The target is the DUF2577 domain-containing protein from Lactobacillaceae, and the binder is an 81-residue minibinder.

Target sequence: MQARGGGPNDYADIVFGKVIATGPLQVQLSNNMVLPVSVLMVGRHASKYQAKLTYSDRTTEGDVKRTETVTIDESLQAGDGVAMIRADGGQSWYIFEKLGGGA

Starting design: SREERLREMQELLAIALEKVYGLKDNKEFQKFKRLVESGSIKSMKELRKAFNKVIKSVKSPVIKERIETFYDALKKIFGLN

Structure prediction before any mutation:
Amino acid sequence: MQARGGGPNDYADIVFGKVIATGPLQVQLSNNMVLPVSVLMVGRHASKYQAKLTYSDRTTEGDVKRTETVTIDESLQAGDGVAMIRADGGQSWYIFEKLGGGA
Amino acid sequence: SREERLREMQELLAIALEKVYGLKDNKEFQKFKRLVESGSIKSMKELRKAFNKVIKSVKSPVIKERIETFYDALKKIFGLN
Repeated sequence: MQARGGGPNDYADIVFGKVIATGPLQVQLSNNMVLPVSVLMVGRHASKYQAKLTYSDRTTEGDVKRTETVTIDESLQAGDGVAMIRADGGQSWYIFEKLGGGA
Repeated sequence: SREERLREMQELLAIALEKVYGLKDNKEFQKFKRLVESGSIKSMKELRKAFNKVIKSVKSPVIKERIETFYDALKKIFGLN
């Protein structure tokens, strides 16, 4: 069983969960266990982060390259599904993607 | 052991590429999956090389960046730098 519900203490696993609260963060597993923020790590693509965007802008004198900083907000909300790595025998859970997002 | 962590990392990588990042029907992913299943990848250098072939086959820069981030996270989690 590698997708949900845990496994042997010595193995890492990919587990899916549902965000049920965000202040503080709580994630519920299919067996109704609730993971507290103290064991959760939130990865870049389940958070709010800045990225640089470089594009060509058309002007009367020709195309000009521009670089702007944009904010990408994939912060977790109650009701979101998440994919996580369960590590350290269940002591650490790394949220690496929101389900249905990003692609 | 380091050998066990390498095996586990590549197994989780294959699972995520298929189930989370949607690469089930990608030909380079299927070749990568077979290498993982056969135990042919014996070092991080070999893993990176095999992984690079999958990355090069992915057309979306967004998906490439997400998969690279996941790979780097797995390296740190498994202590395989």

Every structure and every effect on binding described here comes from computation; none has been measured in a laboratory.

## Step 1: V20I, Y21K and L80F

The first set of mutations changes two neighbors in the binder's helix 1, V20I and Y21K, and one residue in the loop at its C-terminal end, L80F. Together they are predicted to diminish binding by a large margin, so the starting design remains the running best. In that design, V20 sits against the target's F16, F96 and E97, while Y21 contacts F96 and E97 and hydrogen-bonds to E97. L80 has no lasting contact with the target. With all three changes, the model no longer settles on a reliable docked arrangement. One likely factor is that lysine, though its charge could suit E97, lacks the aromatic ring that tyrosine places beside F96. The three effects cannot be separated.

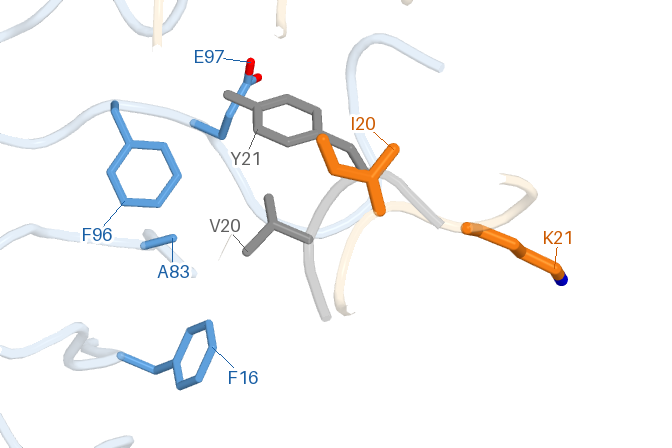
Close-up of V20I and Y21K laid onto the earlier pose, with the old side chains in gray, the new ones in orange and the target's F16, A83, F96 and E97 in blue. Each close-up shows one of several predicted models, with close polar atoms joined by dashes; the discussion ignores those that don't recur across predictions.

## Step 2: R7L and R66N

Here R7L alters helix 1 and R66N alters helix 4. The modelled interaction gets much weaker, and both mutations are dropped. R7 touches nothing on the target consistently, but R66 is busy: it lies against H45 and forms salt bridges with two target acids, E74 and E97. The variant has no dependable predicted pose. Asparagine is short and uncharged, so it cannot replace those salt bridges, which probably contributes to the loss. R7L changed at the same time, so its share remains unknown.

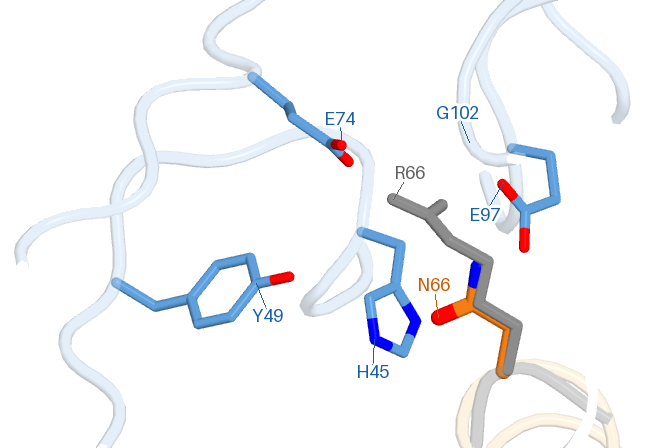
Close-up of R66N laid onto the earlier pose, with the target's H45, Y49, E74, E97 and G102.

## Step 3: E8D and Y21R

Both mutations fall in helix 1: E8D shortens an acidic side chain, and Y21R swaps an aromatic one for a positive one. The pair is computed to be strongly unfavorable, and the running best is unchanged. E8 makes only slight contact with the target's D10 and A12, whereas Y21 has its contacts with F96 and E97 and its hydrogen bond to E97. No trustworthy pose is predicted for the variant. Arginine could in principle attract E97, but like lysine it gives up the aromatic ring, a plausible part of the problem. E8D may also contribute.

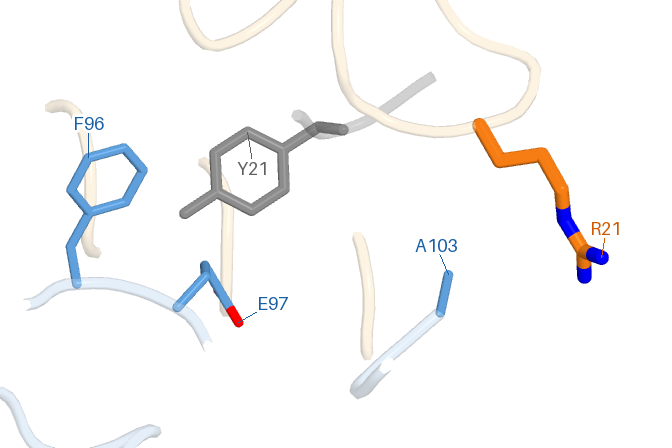
Close-up of Y21R laid onto the earlier pose, with the target's F96, E97 and A103.

## Step 4: R66Q

This step makes a single change in helix 4, R66Q. It is predicted to be very harmful, and R66 stays. Because nothing else changes, the effect belongs to this position alone. Arginine contacts H45 and pairs with E74 and E97; with glutamine, the model loses its confident placement of the binder. Glutamine is polar and fairly long, but it has no charge. The likely inference is that polarity alone does not make up for the missing positive charge between two acids.

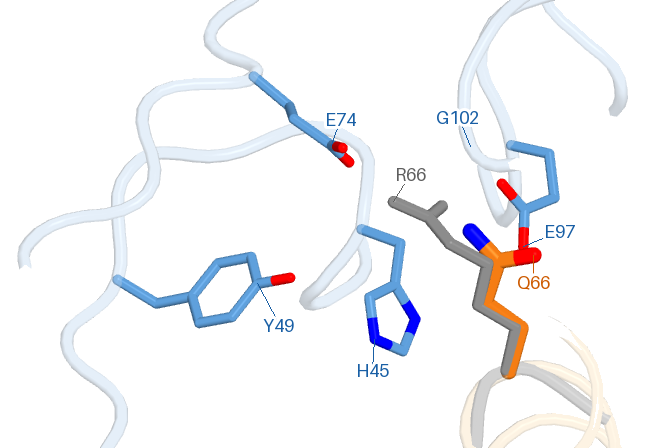
Close-up of R66Q laid onto the earlier pose, with the target's H45, Y49, E74, E97 and G102.

## Step 5: L12Y, I63L and R66E

Three mutations arrive together: L12Y in helix 1, and I63L and R66E in helix 4. The combination is predicted to bind far more weakly, so none is carried forward. In the running best, L12 rests on the target's A12, D13 and I14, I63 touches A103, and R66 holds its salt bridges to E74 and E97. The variant yields no convincing docked structure. R66E puts a negative charge where the target already has two, so repulsion is a reasonable suspect. The bulkier tyrosine at position 12 and the subtle I63L cannot be judged separately.

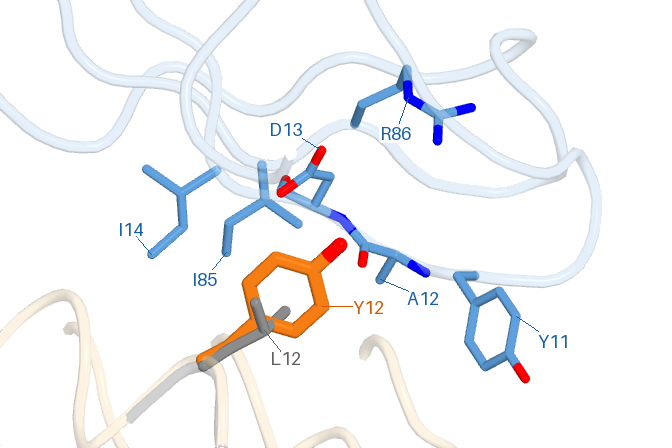
Close-up of L12Y laid onto the earlier pose, with the target's Y11, A12, D13, I14, I85 and R86.

## Step 6: F70L

A single mutation in helix 4, F70L, replaces an aromatic side chain with a smaller aliphatic one. It is predicted to be harmless, with binding essentially unchanged, and the running best keeps F70. The phenylalanine sits against the target's I85 and F96. Leucine retains the contact with F96 but loses the one with I85. Both side chains are hydrophobic, which probably explains why the exchange costs so little here.

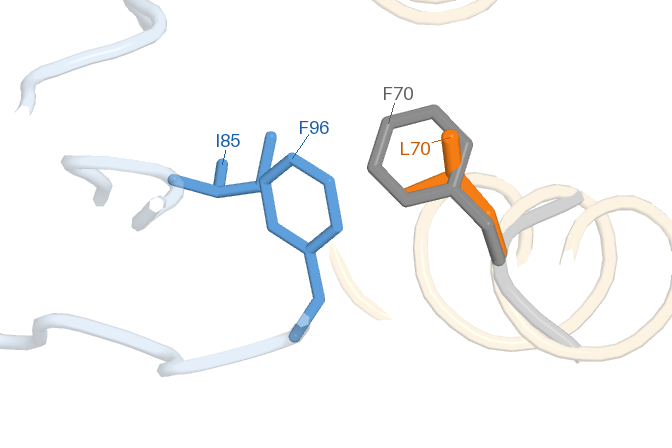
Close-up of F70L, with the target's I85 and F96.

## Step 7: L12E and L74K

Now two leucines become charged: L12E in helix 1 and L74K in helix 4. Binding is predicted to weaken greatly, and both leucines are retained. L12 covers A12, D13 and I14 on the target, and L74 covers I85. After the changes, the model cannot place the binder with confidence. Charged side chains are poor partners for hydrophobic residues such as I14 and I85, and glutamate would also lie near the like-charged D13. The pair was changed together, so the damage cannot be divided between them.

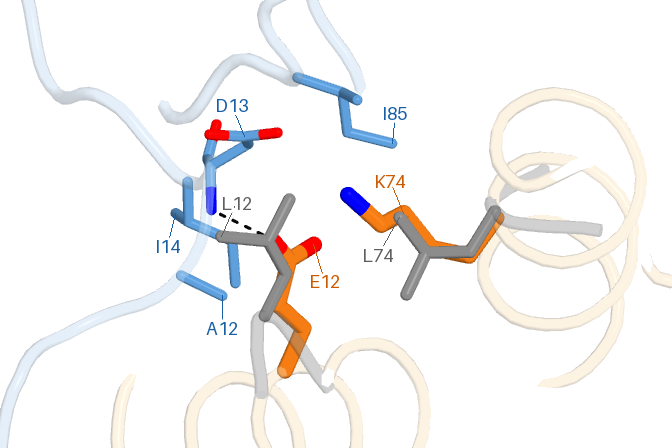
Close-up of L12E and L74K, with the target's A12, D13, I14 and I85.

## Step 8: L74I and I77E

Both changes are in helix 4: L74I, a swap between similar aliphatic residues, and I77E, which introduces an acid. The modelled interaction gets weaker, plainly though not drastically, and the mutations are set aside. L74 touches I85, while I77 touches both I85 and Y94. The variant lacks a reliable pose. Placing a negative charge against the hydrophobic I85 is the more obvious liability, but that is an inference, since L74I was not tested alone.

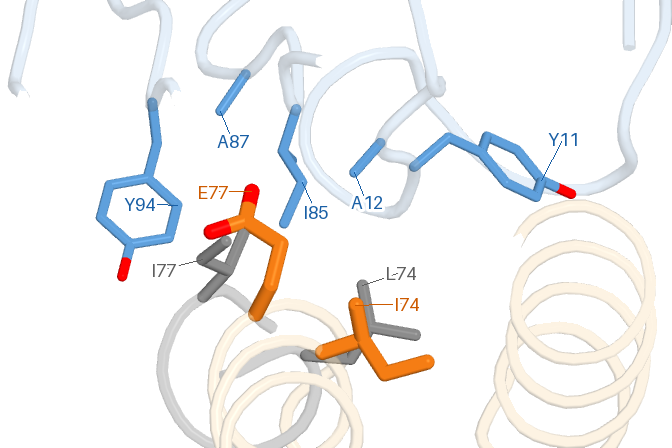
Close-up of I77E and L74I, with the target's Y11, A12, I85, A87 and Y94.

## Step 9: V62T

One mutation in helix 4, V62T, exchanges a hydrophobic side chain for a polar one of similar size. It is predicted to boost binding, and T62 enters the running best. Neither valine nor threonine makes a lasting contact with the target, so the interface contacts do not explain the gain. What the step does show is that a position away from direct contact can still matter to the computed result.

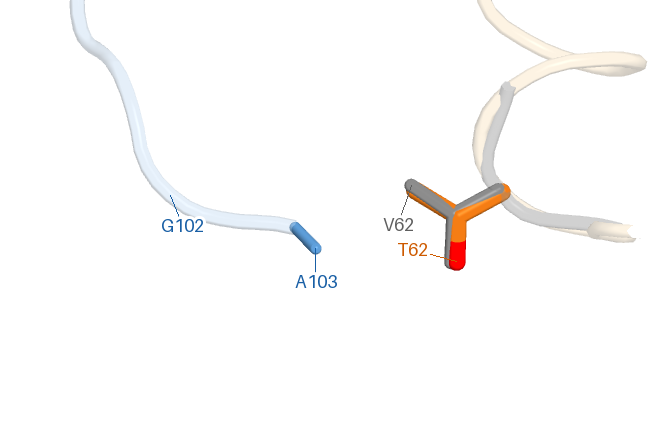
Close-up of V62T, with the target's G102 and A103.

## Step 10: E65K

The single mutation E65K reverses a charge in helix 4. It is computed to be highly unfavorable, so E65 stays alongside T62. The glutamate forms a salt bridge with the target's R44 and a hydrogen bond with H45. With lysine, no confident docked arrangement emerges. Lysine and R44 are both positive, so attraction would turn to repulsion, the probable reason for the loss.

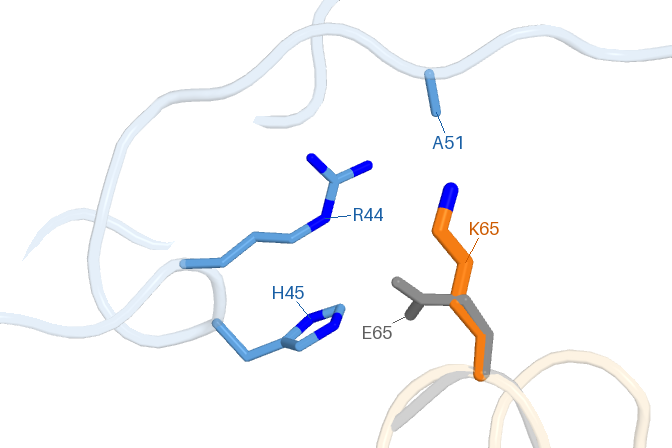
Close-up of E65K laid onto the earlier pose, with the target's R44, H45 and A51.

## Step 11: I15D, M44E and T62R

This set places an acid in helix 1 (I15D), another in helix 3 (M44E) and a base in helix 4 (T62R). The combination is predicted to bind much more tightly, and all three mutations join the running best. D15 keeps the contact that I15 had with the target's I14. Neither position 44 nor position 62 makes a steady target contact before or after. Elsewhere, A16 now reaches F96 and V20 reaches A83. These small additions hardly account for a large gain, and the contributions of the three mutations cannot be told apart.

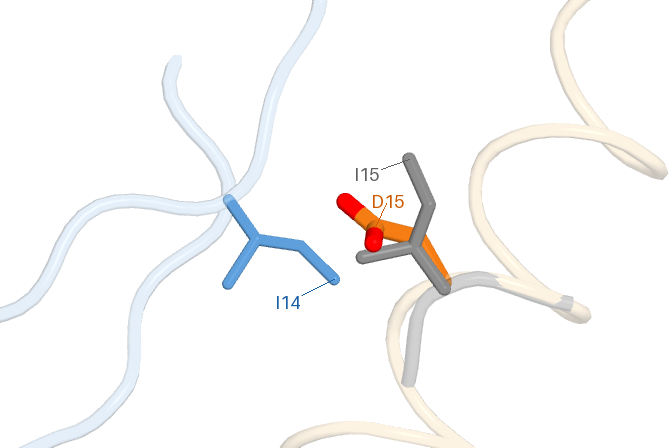
Close-up of I15D, with the target's I14.

## Step 12: E8K, Y21H and E65Y

Two mutations in helix 1, E8K and Y21H, are combined with one in helix 4, E65Y. The set is predicted to be very harmful, and the running best stands. E8 had contacted Y11 and A12 and hydrogen-bonded to the backbone of A12; K8 instead hydrogen-bonds to the backbone of D10. H21 keeps the contacts with F96 and E97 and the hydrogen bond to E97. Y65 contacts H45 and Y49 and hydrogen-bonds to R44, but without a negative charge it cannot keep the salt bridge. That loss may matter, although so many contacts survive that they do not fully explain the size of the drop.

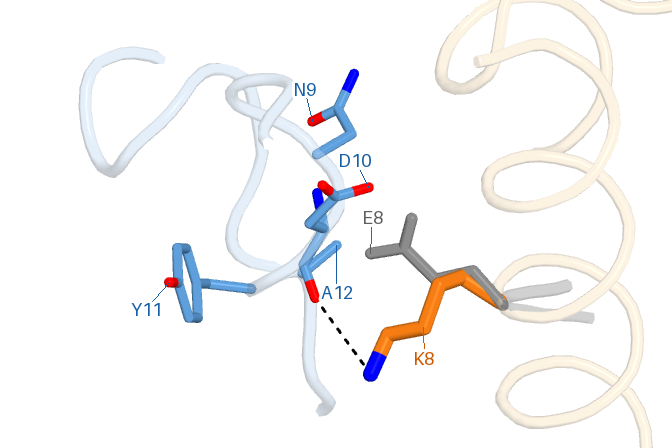
Close-up of E8K, with the target's N9, D10, Y11 and A12.

## Step 13: A73V and L74A

Two neighbors in helix 4 change size in opposite directions: A73V grows and L74A shrinks. Together they are predicted to be helpful, and both are carried forward. V73 preserves the contact with Y94, while A74 gives up the contact with I85. Other residues shift as well: R5 gains a salt bridge with D10, F70 reaches I14 and F78 reaches D10, whereas D15 loses I14, A16 loses F96 and T69 loses R44. The new pairing of opposite charges between R5 and D10 may help offset the lost contacts, but the pair's individual effects remain unresolved.

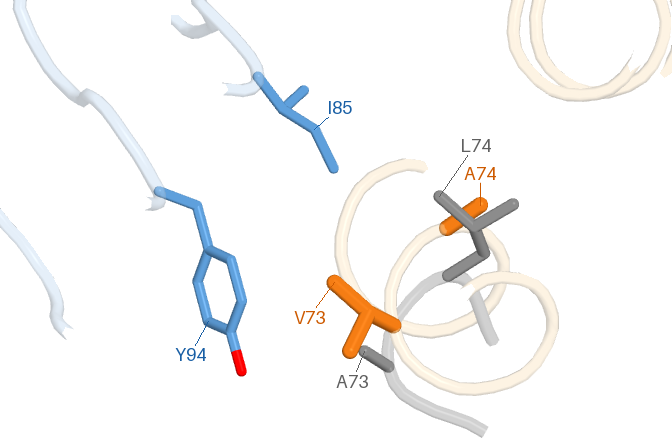
Close-up of A73V and L74A, with the target's I85 and Y94.

## Step 14: A74L, K75R and F78L

All three mutations lie in helix 4: A74L restores the original leucine, K75R keeps a positive charge, and F78L removes an aromatic ring. The variant is predicted to bind more weakly, by a clear margin, and is not adopted. L74 regains I85, yet L78 has no steady contact where F78 had met D10, Y11 and A12. The salt bridge between R5 and D10 also disappears, as does L12's contact with I85. Leucine's smaller side chain may leave the area around Y11 less well covered. Position 75 touches nothing on the target consistently in either design.

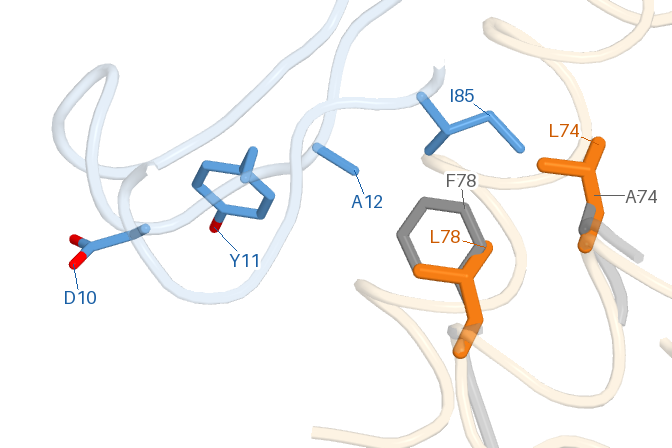
Close-up of F78L and A74L, with the target's D10, Y11, A12 and I85.

## Step 15: V20A and F78M

V20A trims a side chain in helix 1, and F78M replaces an aromatic residue in helix 4. The modelled interaction gets far weaker, leaving the running best as it was. V20 now contacts F16, A83, F96 and E97, and F78 covers D10, Y11 and A12. No dependable pose survives the double change. Alanine offers much less hydrophobic surface than valine, a likely contributor, but the share owed to methionine is unknown.

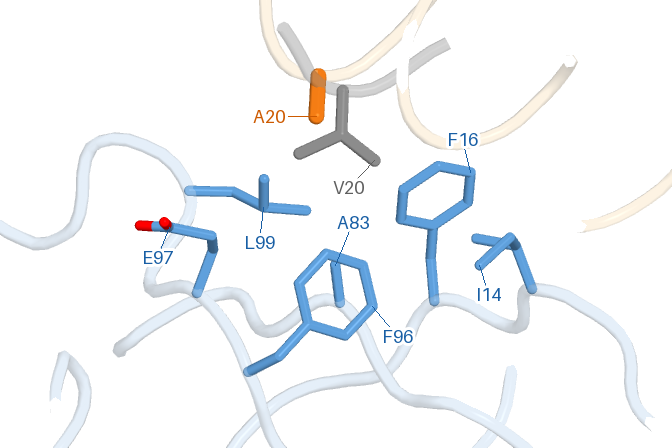
Close-up of V20A laid onto the earlier pose, with the target's I14, F16, A83, F96, E97 and L99.

## Step 16: E8D, L12E and A16N

Helix 1 takes three mutations: E8D, L12E and A16N. They are predicted to diminish binding severely, and all are rejected. E8 contacts Y11, L12 spans A12, D13, I14 and I85, and A16 only grazes I14. The model finds no firm placement for the variant. Exchanging L12's hydrophobic side chain for a charged one is a plausible main cost, though the other two changes may add to it.

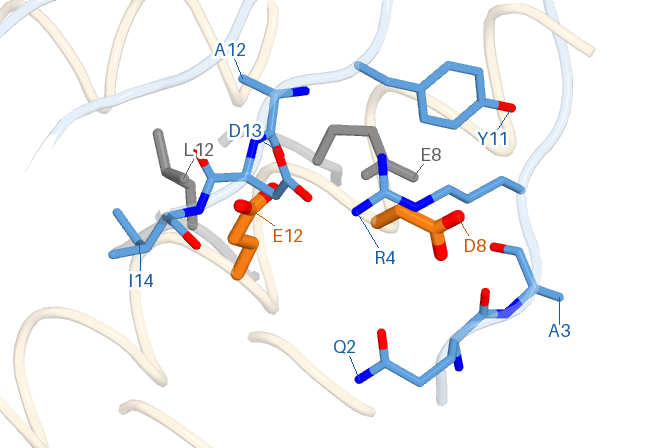
Close-up of L12E and E8D laid onto the earlier pose, with the target's Q2, A3, R4, Y11, A12, D13 and I14.

## Step 17: E11V, E65A and R66Q

This set pairs E11V in helix 1 with E65A and R66Q in helix 4. It is computed to be extremely unfavorable, and the running best does not change. E11 has only a marginal contact with Q2. E65, by contrast, bonds with R44 and H45, and R66 contacts H45 and E97 while pairing with E74 and E97. The variant has no credible predicted pose. Two charged side chains that form salt bridges become neutral at once, which probably drives much of the loss.

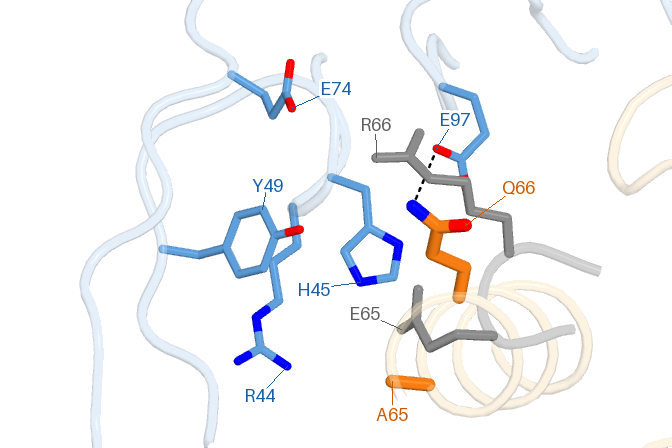
Close-up of R66Q and E65A, with the target's R44, H45, Y49, E74 and E97.

## Step 18: Y21V

The single mutation Y21V, in helix 1, replaces an aromatic, polar-tipped side chain with a small hydrophobic one. It is predicted to weaken binding greatly, so Y21 remains. The tyrosine contacts F96 and E97 and hydrogen-bonds to E97; the valine variant has no confident pose. Valine can neither form that hydrogen bond nor supply an aromatic ring, and the loss of both is a reasonable explanation.

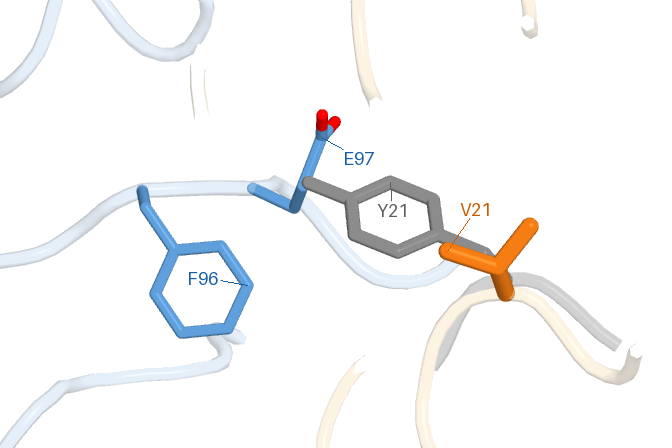
Close-up of Y21V laid onto the earlier pose, with the target's F96 and E97.

## The overall best design

The best design is the one reached at step 13. It differs from the start by I15D, M44E, V62R, A73V and L74A, and is predicted to bind far more tightly than the starting design.

Final design: SREERLREMQELLADALEKVYGLKDNKEFQKFKRLVESGSIKSEKELRKAFNKVIKSVKSPRIKERIETFYDVAKKIFGLN

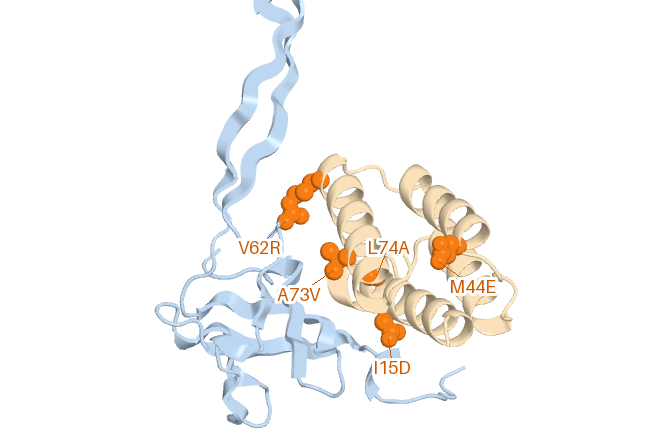
The whole final complex, with the target in pale blue, the binder in pale orange and the side chains that differ from the start shown as orange spheres.

## What this target wants from a binder

The predictions favor two binder helices, 1 and 4, that combine a hydrophobic center with well-matched charges. The clearest requirement is at position 66, where a long, positive arginine serves the target's E74 and E97. R66Q fails alone, and asparagine and glutamate fail in company. At position 65, a negative side chain suits R44 and H45: E65K fails alone, while tyrosine and alanine appear only in losing sets. At position 21, tyrosine is favored beside F96 and E97. Y21V fails alone, and lysine, arginine and histidine all fail alongside other changes.

The hydrophobic center allows more variation. Position 70 accepts phenylalanine or leucine with little predicted difference. Leucine at 12, valine at 20, isoleucine at 77 and phenylalanine at 78 are sensible to keep, but every replacement there was tested in combination, so the evidence is weaker. At 73 and 74, valine and alanine work as a pair; neither was isolated.

Changes at positions with little or no target contact can also matter. V62T is predicted to help by itself, and the set I15D, M44E and T62R helps strongly, for reasons the contacts do not reveal.

What to avoid follows from this: neutralizing or reversing the charges at 65 and 66, removing the tyrosine at 21, and, more tentatively, placing charged side chains at 12 or 77, against the target's hydrophobic residues.